# Changing a minibinder against ribosome maturation factor RimP

The target was ribosome maturation factor RimP from Bacteroidales.

Target sequence: MINREDMKKCAEQVLAGTGRLFLVDIEISKDNNIDITIESDKDSVTIDDCIWLSGVIGERFDRDMEDYELTVGSAGLDSPFKVPGQYAKAVGSMVEVKLKGGKKITGKLLQADEDGITLDYERLESAEGKKRKIRTEVTEKFGFETVNSVKYHISFE

Starting binder: NIIEKIKKAYEEFKKEIEKKNLKLVEEIPLKGGYLYIYELAVRYNKKGKPIDTVRMEIFELKQ

All structures and binding changes described here were computed, and none was measured in the lab.

## Glu57Asn

Changing Glu57, in the binder's third strand, to asparagine was predicted to improve binding. Glutamate had only rested against the target's Gly76. Asparagine kept that contact and added hydrogen bonds with the target's Ser74, although binder Met56 lost touch with that serine. The shorter, neutral amide probably fitted better against the target's backbone. This mutant became the best design so far.

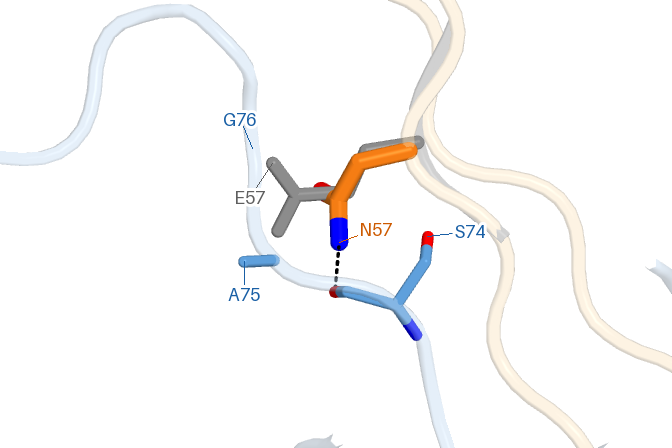
Glu57Asn beside target Ser74, Ala75 and Gly76, with the old side chain in gray, the new one in orange and target residues in blue. In every panel, a dashed line is a polar contact in that particular model; the text goes by what most predictions agree on, which may be fewer bonds.

## Ile2Leu/Lys5Phe

With Ile2Leu/Lys5Phe in its first helix, the binder came out ahead in the prediction. Leu2 lay against the target's Tyr152, as isoleucine had. Lys5 had made no lasting contact, whereas the phenylalanine ring settled on the target's Asp43 and Ser44. The extra buried surface may have helped, but neither change was tested alone. Both were carried forward.

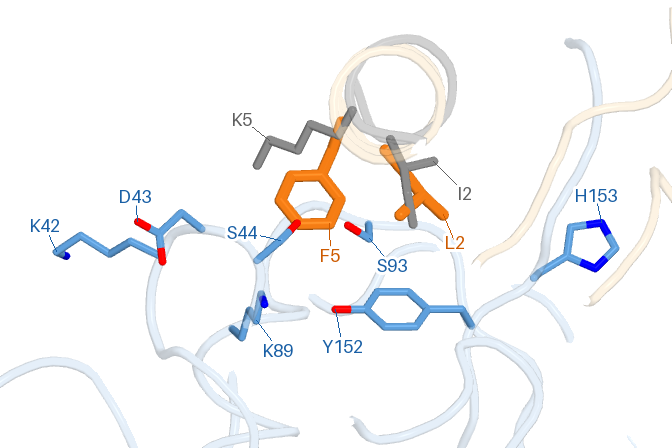
Ile2Leu/Lys5Phe with target Asp43, Ser44 and Tyr152.

## Ile3Lys

Ile3Lys, also in the first helix, left predicted binding about the same. Isoleucine had grazed the target's Ser155, and lysine only brushed its Glu157, while binder Ile6 lost contact with target Ile154. The new positive charge formed no salt bridge, and the change was not kept.

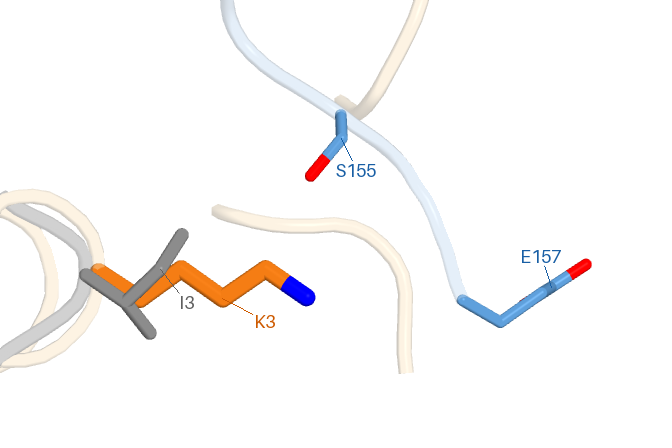
Ile3Lys near target Ser155 and Glu157.

## Ile51His/Thr53Met

The third-strand mutant Ile51His/Thr53Met was predicted to bind far worse. Binder Ile51 had leaned on and hydrogen-bonded to the target's Arg63, and binder residues 51 and 53 had paired backbone to backbone with target Leu70 and Val72. The mutant could not be placed reliably, so its contacts were unknown. Both changes removed β-branched side chains, which favor strands, and may have loosened this pairing.

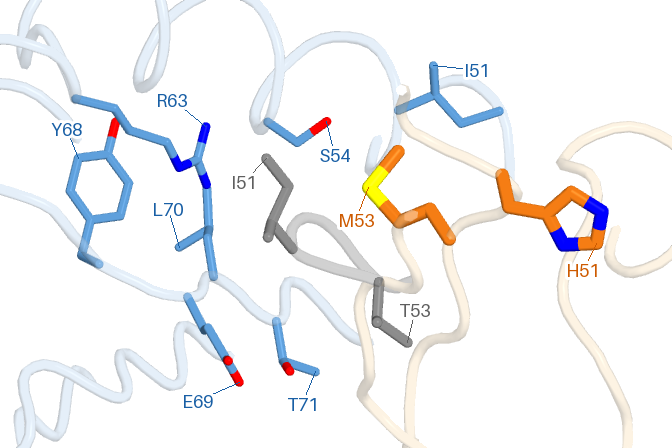
Ile51His/Thr53Met laid onto the earlier design's pose, near target Arg63, Leu70 and Thr71.

## Ala9Leu/Lys20Arg/Val42Met/Arg43Trp

These changes, spanning the binder's first helix, a loop and the second strand, were predicted to weaken binding. Leu9 pressed on target Ser44, which alanine had hardly reached. Arg20 preserved lysine's contact with target Ile47 and salt bridge to target Asp48, and Met42 stayed on target Ile51.

Trp43 removed a positive charge near the target's Arg63 but found no steady partner. Meanwhile, binder Asp52 traded its salt bridge with that arginine for a hydrogen bond to target Ser54. Losing the bridge may have outweighed new packing around target Glu69. The mutant was set aside.

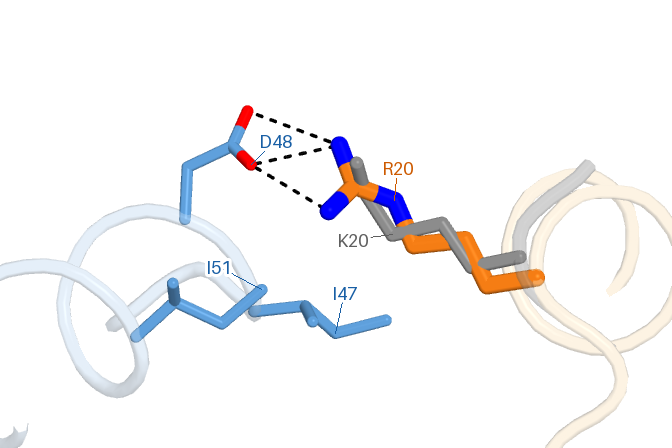
Lys20Arg beside target Ile47, Asp48 and Ile51.

## Phe5Tyr/Ala9Val/Glu16Gln/Lys31Arg

With three changes in the first helix and Lys31Arg in a loop, this mutant finished about level in the prediction. Tyr5 hydrogen-bonded to the target's Lys89 and Asp43 backbone but no longer covered its Ser44, which Val9 now contacted. Gln16 stayed on target Ile47 while removing a negative charge near target Asp48. Arg31 hydrogen-bonded to the backbone of target Ile154, which lysine had only skimmed. Exposed hydrogen bonds compete with water, which may explain why they added so little. None of the changes was adopted.

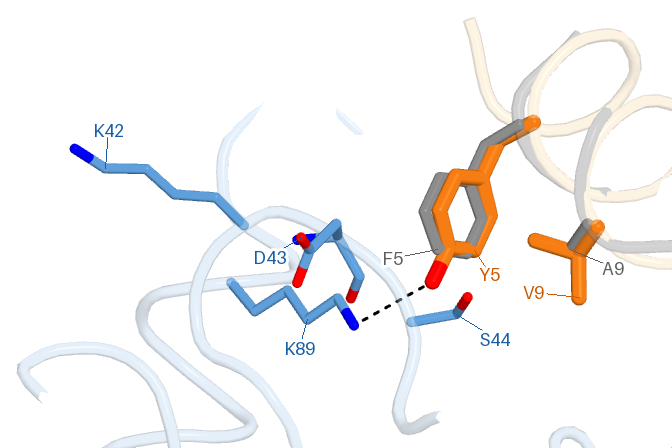
Phe5Tyr/Ala9Val with target Asp43, Ser44 and Lys89.

## Ile6Leu/Leu61Val

Ile6Leu in the first helix, paired with Leu61Val in the third strand, made little difference to predicted binding. Leu6 held on to the target's Leu77 but not its Ile154, and the smaller Val61 still reached target Phe156. This hydrophobic patch seemed to accept several aliphatic shapes. The best design so far was unchanged.

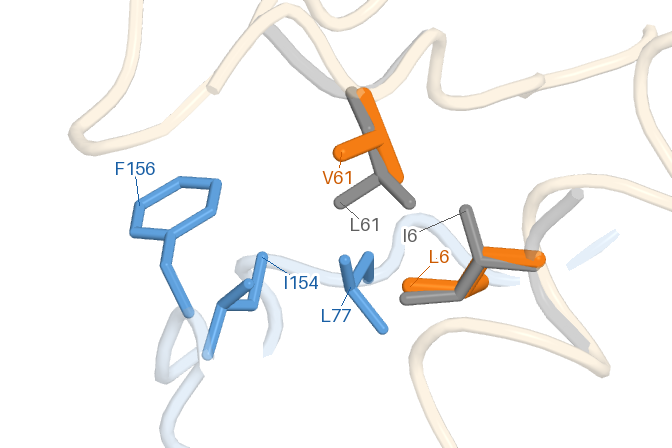
Ile6Leu/Leu61Val with target Leu77, Ile154 and Phe156.

## Val54Ser

The single change Val54Ser, in the binder's third strand, was predicted to impair binding severely. Valine had nestled against Cys50 and Ile51 in a target helix, and with serine no dependable binding pose emerged. A small polar side chain would cover that nonpolar surface poorly and support the strand less well.

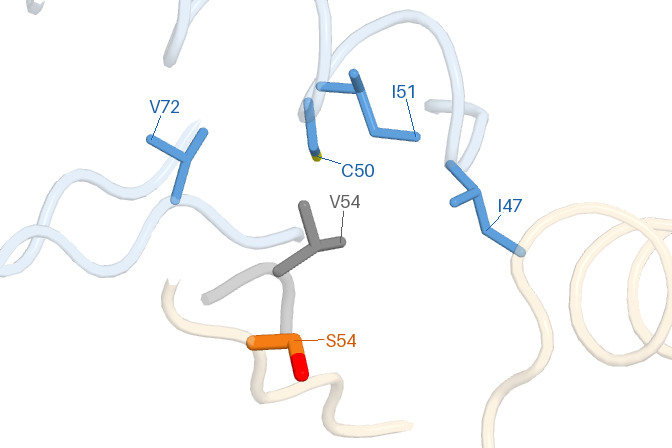
Val54Ser laid onto the earlier design's pose, near target Cys50, Ile51 and Val72.

## Val42Leu

Val42Leu, in the second strand, was neither a better nor a poorer predicted binder. Leucine touched the target's Ile51 as valine had, and binder Lys49 and Ile51 gained contact with target Glu69. The site apparently had room for a larger hydrophobic residue without rewarding it, and valine stayed.

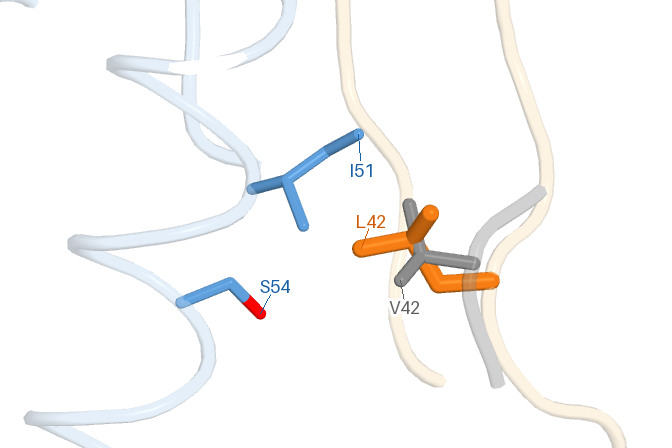
Val42Leu beside target Ile51 and Ser54.

## Ile6Thr/Asn57Pro

Combining Ile6Thr in the first helix with Asn57Pro in the third strand left the mutant far behind in the prediction. Its position on the target became uncertain. Ile6 had covered target Leu77 and Ile154, a poor setting for threonine's hydroxyl. Asn57 had hydrogen-bonded with target Ser74, whereas proline lacks both the side-chain amide and a backbone NH, and tends to distort strands. Either change could have been responsible.

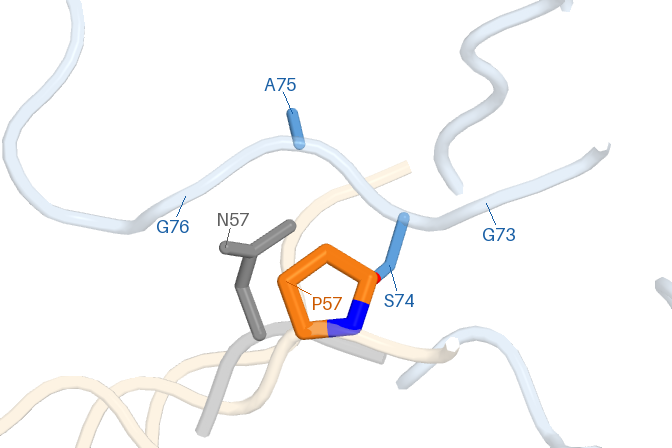
Asn57Pro laid onto the earlier design's pose, along target Gly73 to Gly76.

## Lys20Tyr/Asp52Val

Lys20Tyr in a loop, with Asp52Val in the third strand, gave a much poorer predicted binder. Lys20 had touched target Ile47 and formed a salt bridge with target Asp48, while Asp52 had formed one with target Arg63. Neutral replacements could sustain neither bridge, and no trustworthy pose was found. This mutant alone could not show which loss mattered more.

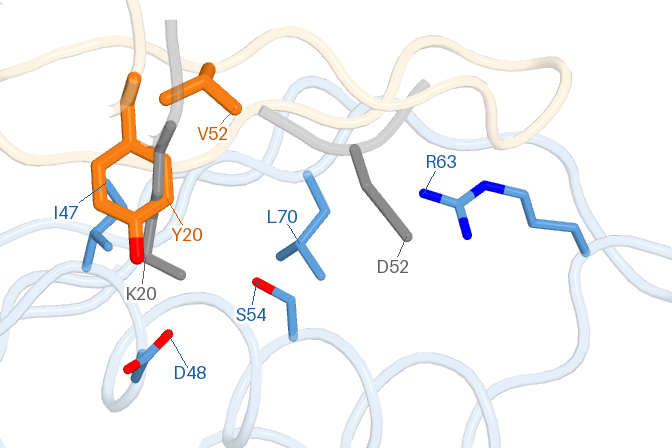
Lys20Tyr/Asp52Val with target Ile47, Asp48 and Arg63.

## Phe5Glu/Val42Leu/Met56Ile/Leu61Ile

These changes in the first helix and the second and third strands had no clear effect on predicted binding. Glu5 gave up the ring's contacts with target Asp43 and Ser44. Ile56 retained methionine's contacts with target Val45 and Ile47 but lost Thr46, while Leu42 and Ile61 remained on target Ile51 and Phe156, respectively.

Elsewhere, binder Phe13 left target Ile47, and packing appeared at target Ile51, Glu69 and Asp78. Gains may have offset losses, or the ring at binder position 5 may have mattered less than its contacts suggested. The mutant was not retained.

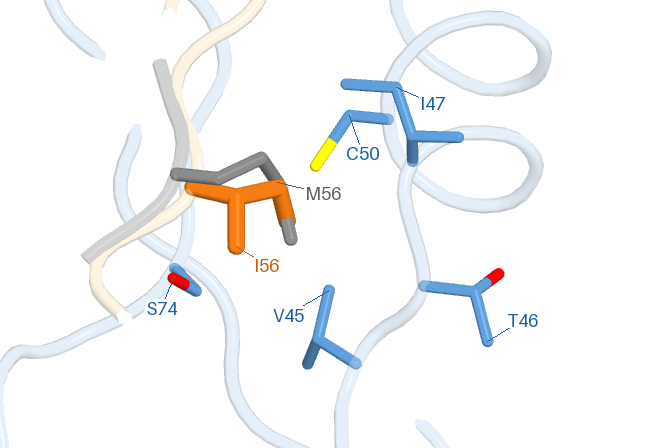
Met56Ile among target Val45, Thr46 and Ile47.

## Ile58Val

Shortening Ile58 to valine in the third strand left the binder about even in the prediction. Neither side chain made sustained contact with the target, and both suit a strand, so there was probably little to gain or lose. Isoleucine remained.

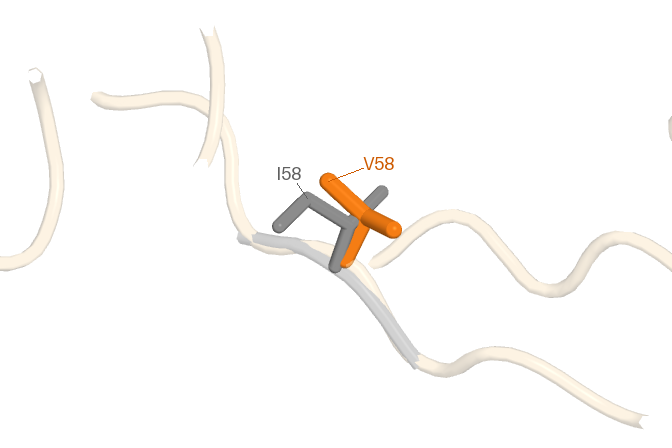
Ile58Val, with no target residue close enough to be drawn.

## Gly32His/Leu35Gly/Ile51Lys/Val54Ile

This mutant, altered in a loop and the second and third strands, was predicted to bind much worse. It had no convincing pose. Binder Gly32 and Leu35 had only grazed target Phe156 and Asp78, but replacing one glycine and introducing another could have upset the fold. Lysine at binder position 51 would put a positive charge beside target Arg63, and Ile54 might crowd target Cys50 and Ile51. These possibilities could not be separated.

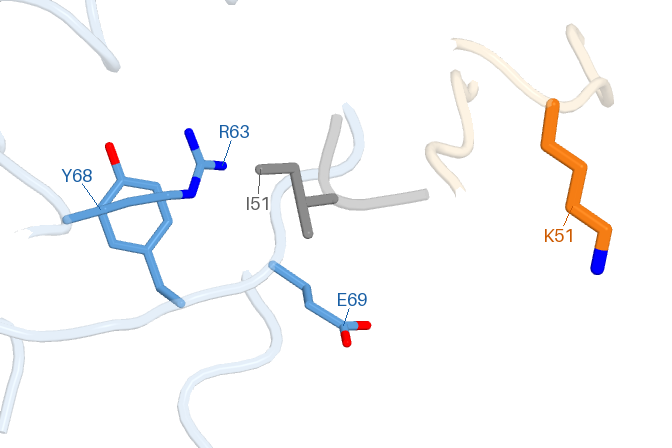
Ile51Lys laid onto the earlier design's pose, near target Arg63, Tyr68 and Glu69.

## Ile3Tyr/Ile51Tyr/Arg55Tyr/Phe59Val

One change in the first helix and three in the third strand were together predicted to weaken binding greatly. The complex could not be modelled with confidence. Binder Ile3 had been peripheral, but binder Ile51 had lain against target Arg63, and Phe59 had covered target Leu77 and Ile154. Arg55 had formed a salt bridge with target Asp35, rested on Thr71 and paired with the backbone of Val72 and Ser74. Lost charge, bulky tyrosines and a smaller residue 59 could all have contributed.

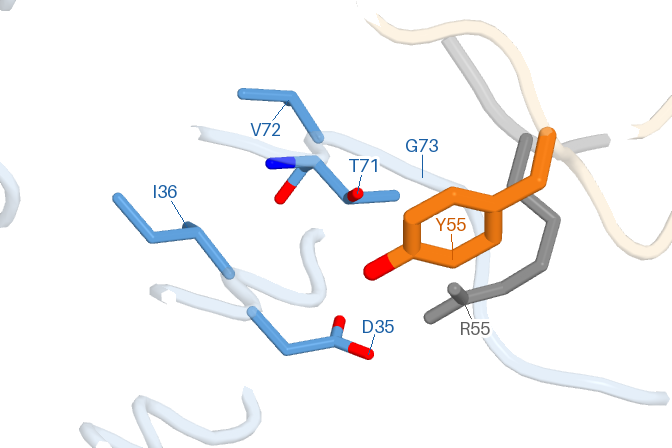
Arg55Tyr laid onto the earlier design's pose, near target Asp35, Thr71 and Val72.

## Leu61Ile

On its own, Leu61Ile in the third strand left predicted binding essentially unchanged. Isoleucine met the target's Phe156 just as leucine had, again suggesting that the exact branching mattered little here. Leucine was kept.

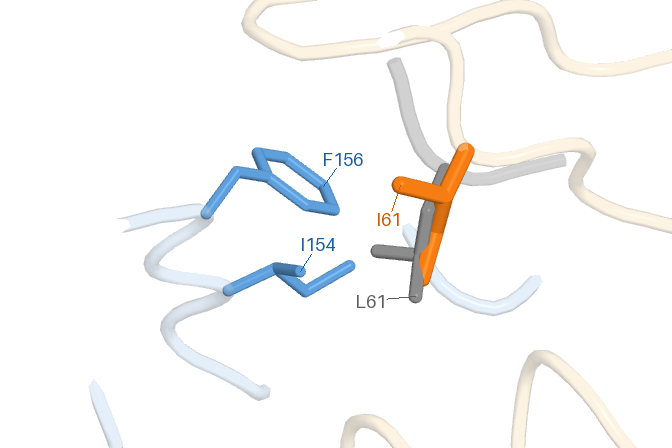
Leu61Ile beside target Ile154 and Phe156.

## Ile3Lys/Ile6Leu/Ile17Ser/Lys20Tyr

These three changes in the first helix and one in the following loop were predicted to strengthen binding. Binder Lys3, Leu6 and the unchanged Leu2 all gained contact with target Phe156, and Leu6 stayed on target Leu77. Ser17 brushed target Ile47, where isoleucine had made no stable contact. Tyr20 spread across target Ile47 and Ile51 and replaced the salt bridge to Asp48 with a hydrogen bond. Binder Phe5 and Glu16 also reached target Lys89 and Thr46, while binder Leu30 left target Asp78.

Broader packing at both ends of the helix may explain the gain, though no single change could be credited. Tyrosine's acceptance here pointed to Asp52Val as the likelier problem in Lys20Tyr/Asp52Val. This mutant became the best design so far.

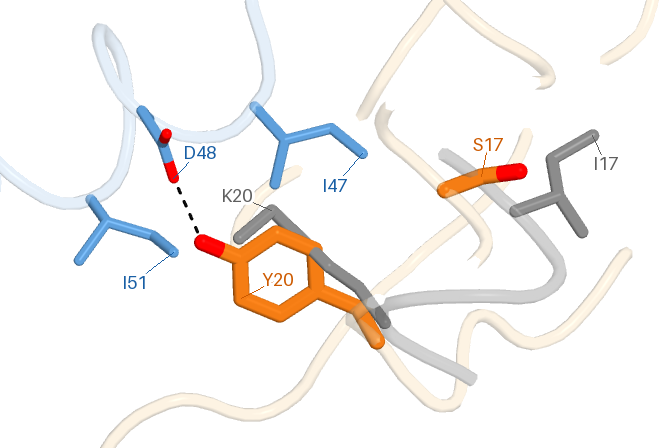
Lys20Tyr and Ile17Ser with target Ile47, Asp48 and Ile51.

## Gly32Gln

Gly32Gln, in a binder loop, came out far behind in the prediction. Glycine had scarcely touched the target's Phe156, yet the mutant lost any well-defined pose. The contacts did not explain this. The loop may have needed a backbone shape that glycine adopts easily, which would also fit the mutant containing Gly32His.

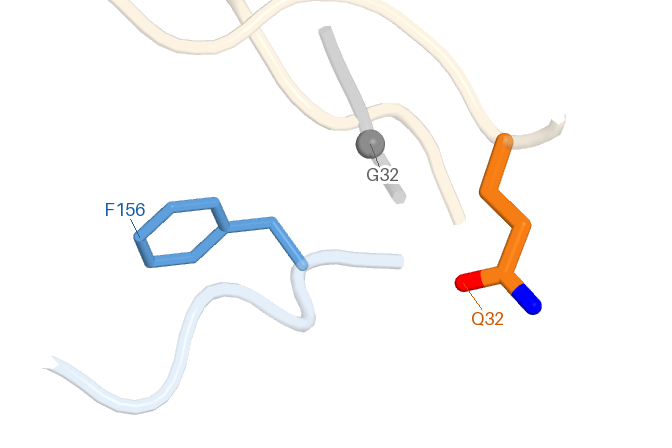
Gly32Gln laid onto the earlier design's pose, near target Phe156.

## Leu2Lys/Ala9Gly/Arg55Gln/Leu61Arg

With two changes each in the first helix and third strand, this mutant was a far poorer predicted binder. Its placement was unreliable. Charged residues replaced Leu2, which had touched target Tyr152 and Phe156, and Leu61, which had also touched Phe156. Glutamine could not maintain Arg55's salt bridge with target Asp35. Ala9 had hardly met target Ser44, but glycine could have destabilized the helix. Any of these might have contributed.

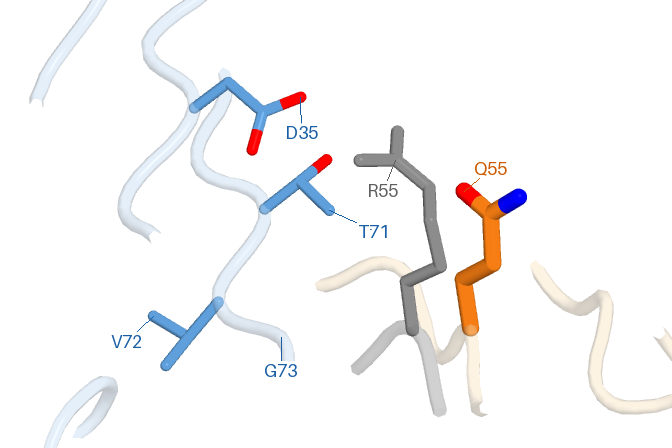
Arg55Gln laid onto the earlier design's pose, near target Asp35, Thr71 and Val72.

## The final design

The best design overall carried Ile2Leu/Ile3Lys/Lys5Phe/Ile6Leu/Ile17Ser/Lys20Tyr/Glu57Asn. It was predicted to bind far better than the starting binder, with a confidently modelled interface.

Final binder: NLKEFLKKAYEEFKKESEKYNLKLVEEIPLKGGYLYIYELAVRYNKKGKPIDTVRMNIFELKQ

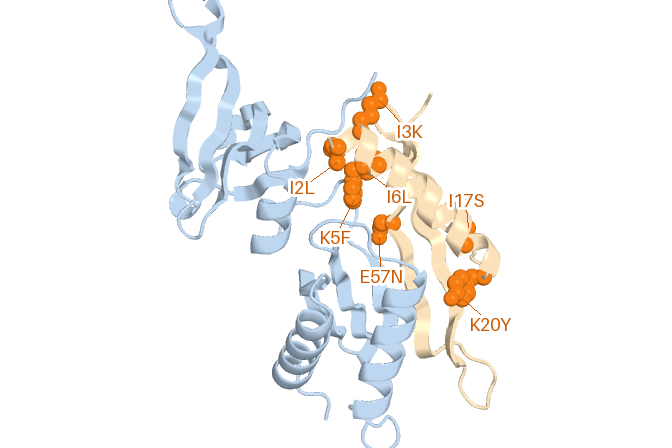
The whole final complex, with the target in pale blue, the binder in pale orange and side chains that differ from the start as orange spheres.

## What RimP wants from a binder

The predictions favored a binder strand paired with the target's backbone from Leu70 to Ser74. On that strand, they favored Val54 against target Cys50 and Ile51, and Asn57 hydrogen-bonding with target Ser74. Binder Ile51 and Thr53 also seemed worth preserving, as did the salt bridges from binder Asp52 to target Arg63 and from binder Arg55 to target Asp35, although these positions were never changed alone.

Two hydrophobic patches flanked the strand. Target Ile47 and Ile51 suited nonpolar or aromatic residues at binder positions 13, 20, 22, 42 and 56, with Tyr20 also offering a hydrogen bond to target Asp48. Target Leu77, Tyr152, Ile154 and Phe156 suited leucines at binder positions 2 and 6, phenylalanine at 59 and an aliphatic residue at 61.

The predictions argued most directly against serine at binder position 54 and against replacing binder Gly32. Combinations that put proline in the pairing strand or charges in place of binder Leu2 and Leu61 also fared badly, while conservative swaps at binder positions 42, 58 and 61 offered no predicted gain.